# Shaping a nanobody against a PCC domain-containing protein

A tyrosine at the end of a strand, flanked by a loop and a patch of positive charge, marks this site on a PCC domain-containing protein from Glycomycetaceae. The binder is a nanobody, numbered sequentially along its chain. Every structure and binding effect described here is computed, and none is measured.

Target: MSLDRHRRNDMLALEIRDAELLTELAEQLKEKGIDRAALSVIGGVDSFTIITMSALSAEDRNEYAYDQPAELTGTGELVDGELHVHVSCGLEGGKARVGHLKEAHVRTWFAKVHVTPL

Starting nanobody: QVQLVESGGGLVQAGGSLRLSCAASGRTDSVNAVGWFRQAPGKEREIVGAILFDERAMYYADSVRGRVTISRDYAQNTVYLQMNSLKPEDTAVYYCAASLSPEVPSMIKEEEYVYWGQGTQVTVSS

The nanobody's CDR2 and neighboring framework run along the target strand from Asp60 to Tyr66, reaching the loop at Asp67 and Gln68. The target's Lys95 and Arg97 form the positive patch. Each step is compared with the current lead, the best design so far.

## Step 1: E55D/R56Y/V104Y/I108V

In CDR2, Glu55 forms salt bridges with target Lys95 and Arg97, while Arg56 grips target Asp67 through charge, packing and backbone hydrogen bonds. In CDR3, Val104 rests on target Tyr64 and Ile108 grazes it. What happens when all four change?

Prediction: The design ranks far lower, and the model cannot place it reliably. Disrupted charge pairing is a plausible cause, but no single substitution can be blamed.

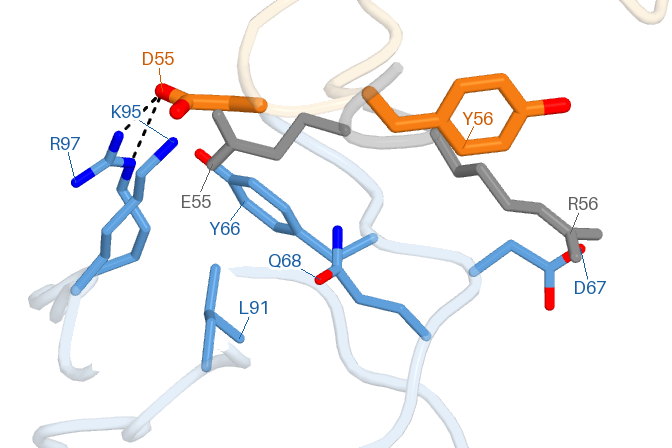
E55D and R56Y near target Asp67, Lys95 and Arg97, with old side chains gray, new ones orange and target residues blue. Here and below, any dashes link polar atoms that lie close in one sampled model; the text follows the consensus of the predictions, so the two can differ.

## Step 2: E55D/R56G/E103D/V104I

Glu55 again shortens, and Arg56, the partner of target Asp67, becomes glycine. In CDR3, Glu103 has no lasting contact and Val104 touches target Tyr64. How does this combination fare?

Prediction: Predicted affinity falls steeply, with no dependable pose. Three substitutions are conservative, which casts suspicion on the glycine without isolating it.

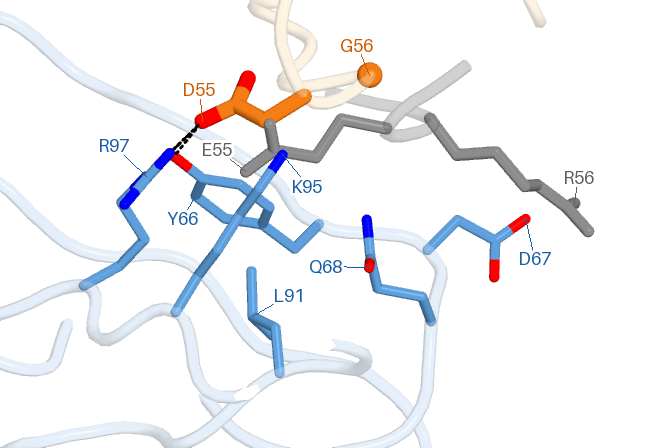
E55D and R56G beside target Asp67, Gln68, Lys95 and Arg97.

## Step 3: R56G/Y59K/V104I/I108T

Glu55 stays while Arg56 gives up its side chain at target Asp67. CDR2's Tyr59 lies against target Asn62 and Tyr64, and Val104 and Ile108 also border that tyrosine. What does the model make of replacing them?

Prediction: This design also ranks far worse and has no trustworthy placement. Changing Arg56 is common to the steps so far, though altered packing around Tyr64 could contribute.

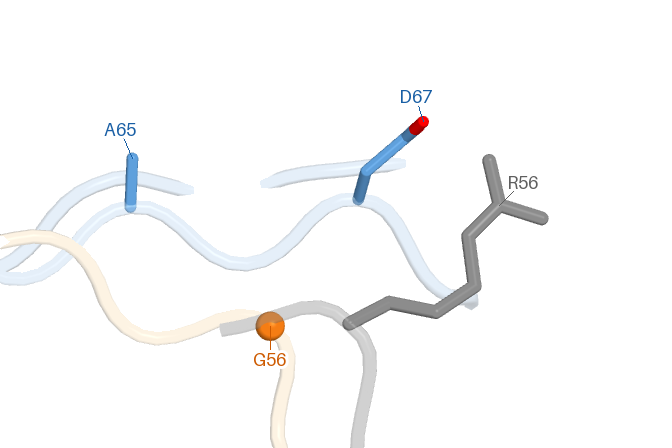
R56G with target Ala65 and Asp67.

## Step 4: R56P

Arg56 bonds to target Asp67 through both its backbone and its side chain. What does proline do there on its own?

Prediction: By the model, the nanobody is far less likely to bind, and its position is uncertain. Proline has neither a positive charge nor a backbone NH, so either loss could matter.

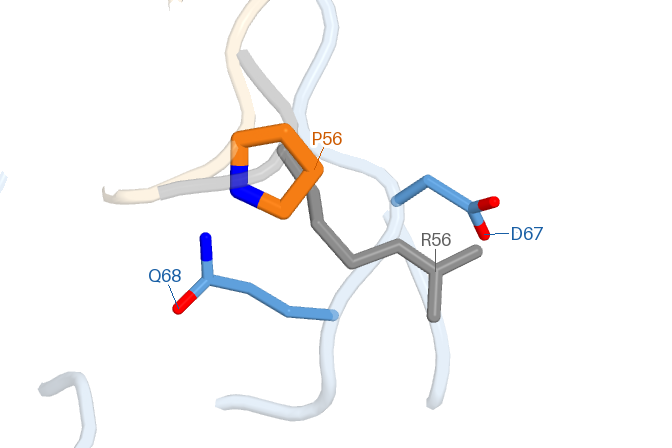
R56P next to target Asp67 and Gln68.

## Step 5: M58Y/V104E

Met58 in CDR2 pairs its backbone with target Ala65, and Val104 leans on target Tyr64. How do an aromatic ring and an acid suit these spots?

Prediction: The design ranks higher and becomes the current lead. Tyr58 keeps the backbone bond and adds packing on Ala65, Glu104 brushes target Arg97, and framework Arg65 now meets target Ile51. The ring may cover the strand better, and the acid may suit the positive patch, but their contributions cannot be separated.

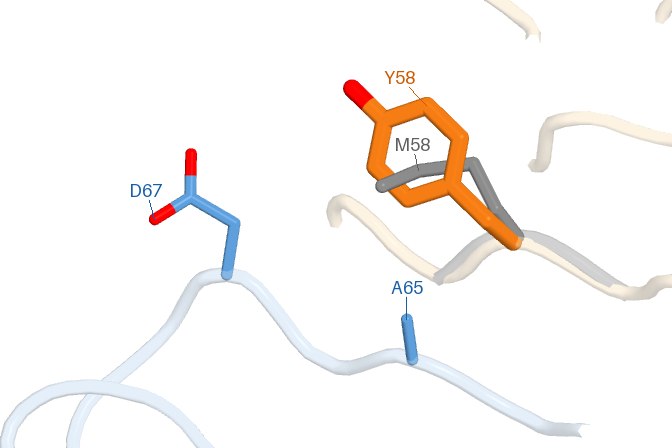
M58Y alongside target Ala65 and Asp67.

## Step 6: S99L/E104D

CDR3's Ser99 has no regular contact with the target, and Glu104 only just reaches target Arg97. What follows from enlarging one and shortening the other?

Prediction: It ranks worse than the current lead. Neither Leu99 nor Asp104 holds a contact. The shorter acid may fall short, or leucine may reshape the loop.

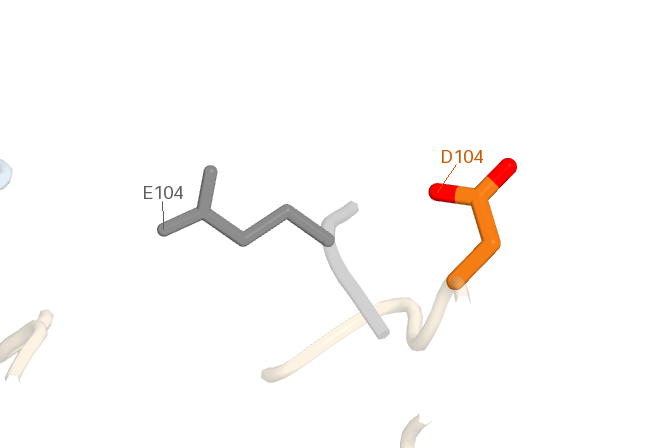
E104D, with the old binder laid onto the new pose and no target residue near enough to draw.

## Step 7: D54A/A57V/Y59L/P105D

In CDR2, Ala57 sits on target Tyr66 and Tyr59 on target Asn62 and Tyr64. Asp54 in CDR2 and Pro105 in CDR3 make no consistent contact. Where does this set of substitutions rank?

Prediction: Predicted affinity rises sharply, and all four are carried forward. Val57 packs on Tyr66 and Leu59 on Tyr64, while Ala54 and Asp105 stay clear of the target and Glu55 loses its bridge to target Arg97. These contacts do not explain so large a gain. Branched side chains may fit the tyrosines better, or CDR3 may shift without its proline.

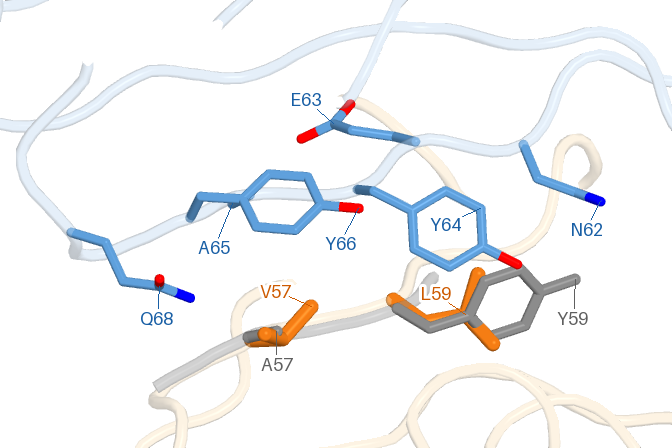
Y59L and A57V along the target strand bearing Asn62, Tyr64 and Tyr66.

## Step 8: Y58D

Tyr58 covers target Ala65 and pairs with its backbone. What if an aspartate takes its place?

Prediction: The design ranks much lower. The backbone bond survives, but the packing on Ala65 disappears, and added contacts from Val57 and Leu59 do not compensate. A small, charged side chain is probably a poor match for alanine's methyl group.

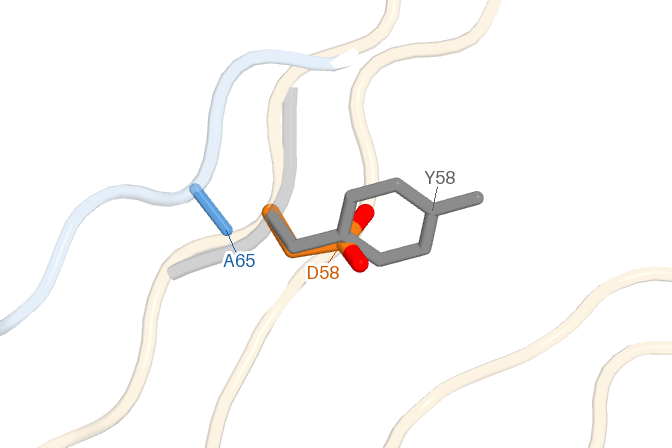
Y58D opposite target Ala65.

## Step 9: R56E

Arg56 still holds target Asp67 by a salt bridge and hydrogen bonds. How does the current lead respond to reversing that charge?

Prediction: Modelled affinity drops a long way. Glu56 puts negative charge beside Asp67, and the backbone bonds vanish along with the bridge. Together with the proline result, this suggests that arginine anchors this end of the interface.

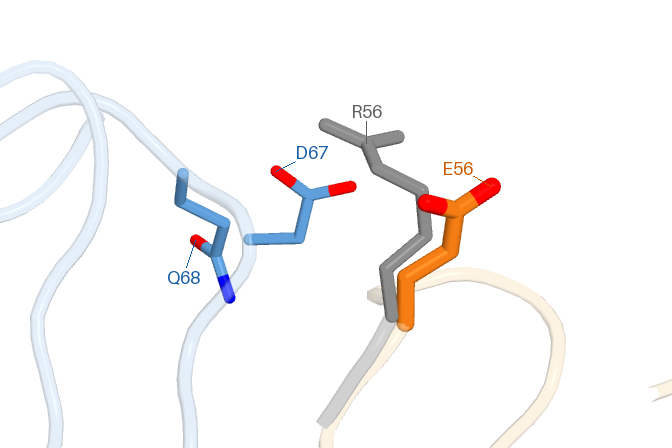
R56E facing target Asp67 and Gln68.

## Step 10: E104D

In the current lead, Glu104 hydrogen-bonds to target Tyr66, packs against it and Arg97, and forms a salt bridge with Arg97. What does shortening it do in this setting?

Prediction: The design ranks better and takes over as the current lead. Asp104 keeps its hold on Tyr66 and bridges both Lys95 and Arg97, while CDR3's Met107 settles on target Tyr64. The shorter acid seems to sit well between the positive groups. The contrast with step 6 may reflect the absence of S99L or the substitutions adopted since.

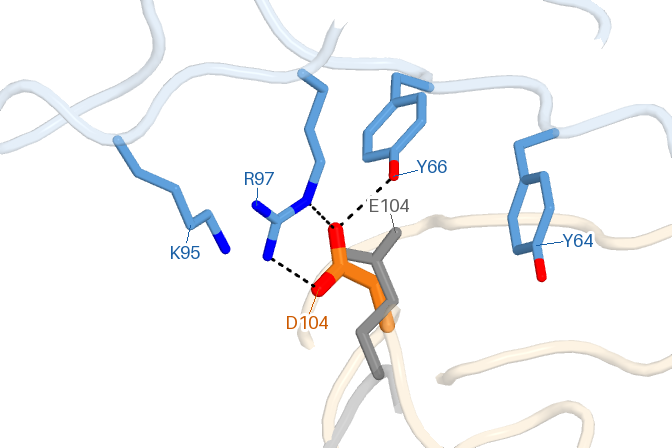
E104D among target Tyr64, Tyr66, Lys95 and Arg97.

## Step 11: R56Y/V57T/D104Y/D105N

Arg56 pairs with target Asp67, and Val57 rests on target Tyr66. Asp104 engages Tyr66 and the positive patch, whose Arg97 is lightly touched by Asp105. How do neutral, polar replacements compare?

Prediction: The model finds binding far less likely and offers no reliable pose. The charged partners of both Asp67 and the patch are gone, which probably accounts for much of the decline.

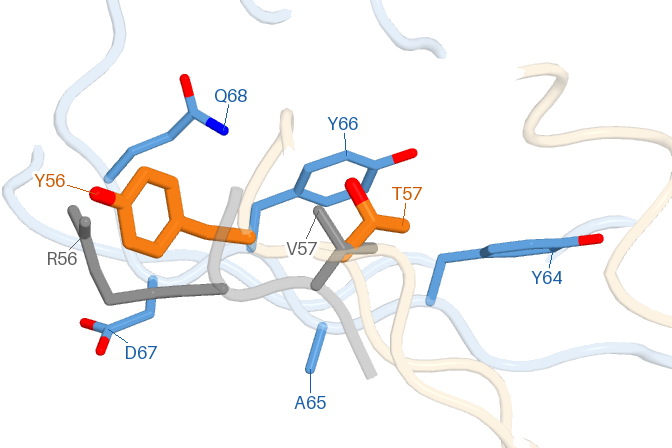
R56Y and V57T near target Tyr64, Tyr66 and Asp67.

## Step 12: R56N/Y58L/L59S/M107P

Arg56 and Tyr58 pair with the target backbone at Asp67 and Ala65, while Leu59 and Met107 press against target Tyr64. What is the effect of smaller residues throughout?

Prediction: It ranks far below the current lead, without a credible placement. Asparagine cannot form the salt bridge, and serine and proline likely cover Tyr64 poorly, though none is tested alone.

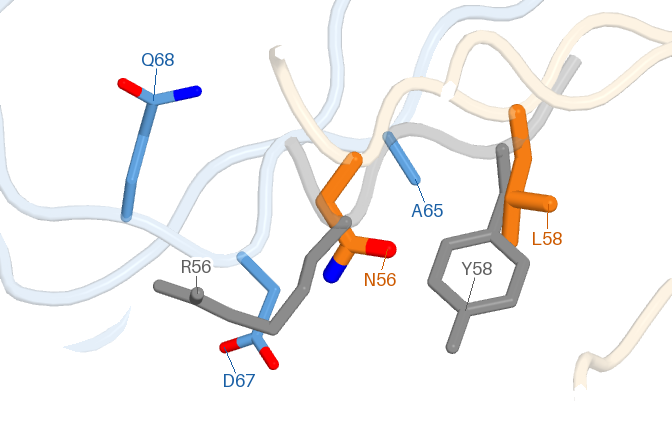
R56N and Y58L by target Ala65, Asp67 and Gln68.

## Step 13: D104W

Asp104 hydrogen-bonds to target Tyr66 and pairs with Lys95 and Arg97. How does a large aromatic side chain compare?

Prediction: Predicted affinity falls. Trp104 packs on Arg97 but makes none of those polar bonds, and Met107 leaves target Tyr64. Although Glu55 regains its bridge to Arg97, bulk appears to be a poorer match for this patch than negative charge.

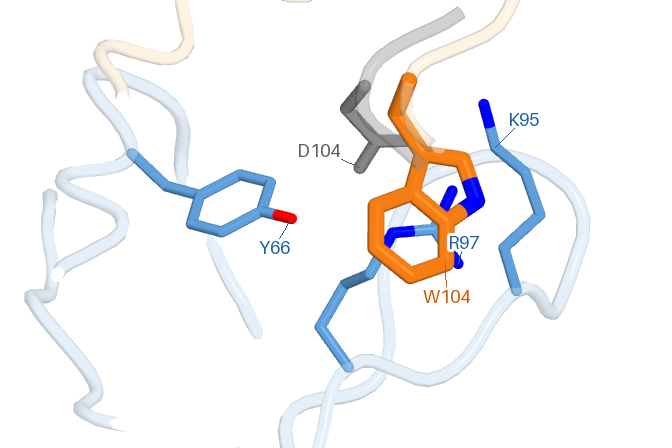
D104W with target Tyr66, Lys95 and Arg97.

## Step 14: V57L/Y58N/L59I/M107L

Val57 touches target Tyr66, Tyr58 pairs with target Ala65, and Leu59 and Met107 share target Tyr64. What comes of three hydrophobic swaps and an asparagine?

Prediction: The design ranks far worse. Leu57 spreads across Tyr64, Ala65 and Tyr66, and Asn58 and Ile59 keep their predecessors' contacts. However, Leu107 loses touch with the target, Asp104 stops packing on Tyr66, and framework Arg65 stops packing on target Arg61. Crowding by Leu57 or loss of the ring at 58 could be responsible.

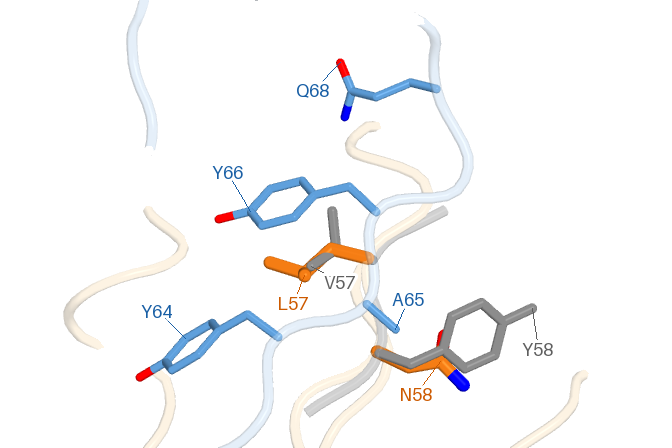
V57L and Y58N over target Tyr64, Ala65 and Tyr66.

## Step 15: L59F/D104R

Leu59 lies on target Tyr64, and Asp104 links target Tyr66, Lys95 and Arg97. How do a ring and a reversed charge fare together?

Prediction: The pair ranks lower. Phe59 reaches target Asn62 as well as Tyr64. Arg104 still hydrogen-bonds to Tyr66 but brings positive charge close to Arg97, and Met107 loses its contact. Repulsion is a likely cause, although phenylalanine may share responsibility.

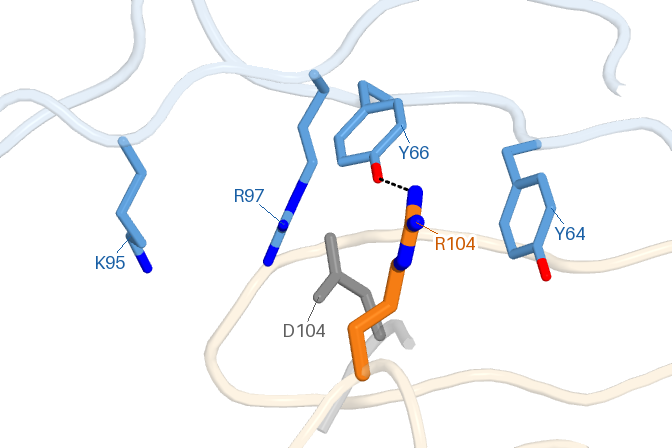
D104R amid target Tyr64, Tyr66, Lys95 and Arg97.

## What this target asks of a binder

The best design comes from step 10 and carries D54A/A57V/M58Y/Y59L/V104D/P105D. It ranks far higher than the starting nanobody, and the model is confident in its interface.

Final nanobody: QVQLVESGGGLVQAGGSLRLSCAASGRTDSVNAVGWFRQAPGKEREIVGAILFAERVYLYADSVRGRVTISRDYAQNTVYLQMNSLKPEDTAVYYCAASLSPEDDSMIKEEEYVYWGQGTQVTVSS

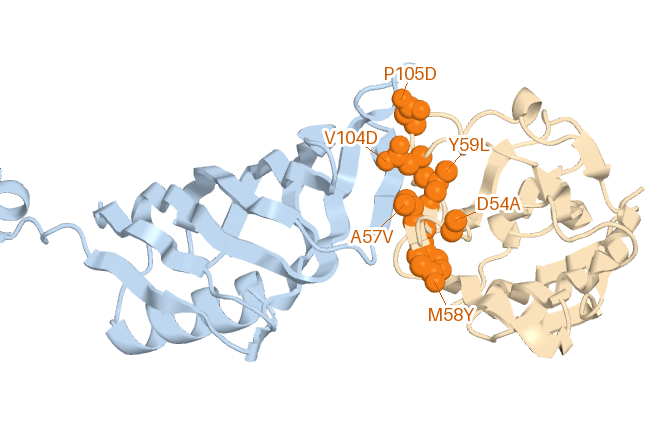
The final complex, with the target pale blue, the binder pale orange and side chains that differ from the start as orange spheres.

The predictions favor a binder that pairs its backbone with the target strand and loop, using positions 56, 58 and 60 against Asp67, Ala65 and Glu63. Framework Asp62 and Arg65 extend the interface around target Arg61, though neither is varied here.

Position 56 wants arginine, since every design that replaces it ranks far lower. Position 58 does well with tyrosine and poorly with aspartate. The best design meets the target's tyrosines with moderately sized hydrophobic side chains, placing Val57 on Tyr66 and Leu59 and Met107 on Tyr64, although no step isolates these choices.

At position 104, the predictions favor an acid facing target Lys95 and Arg97, with aspartate preferred in the final setting. They argue against a bulky ring there, and probably against a positive charge, as well as against an acid at 56 or 58.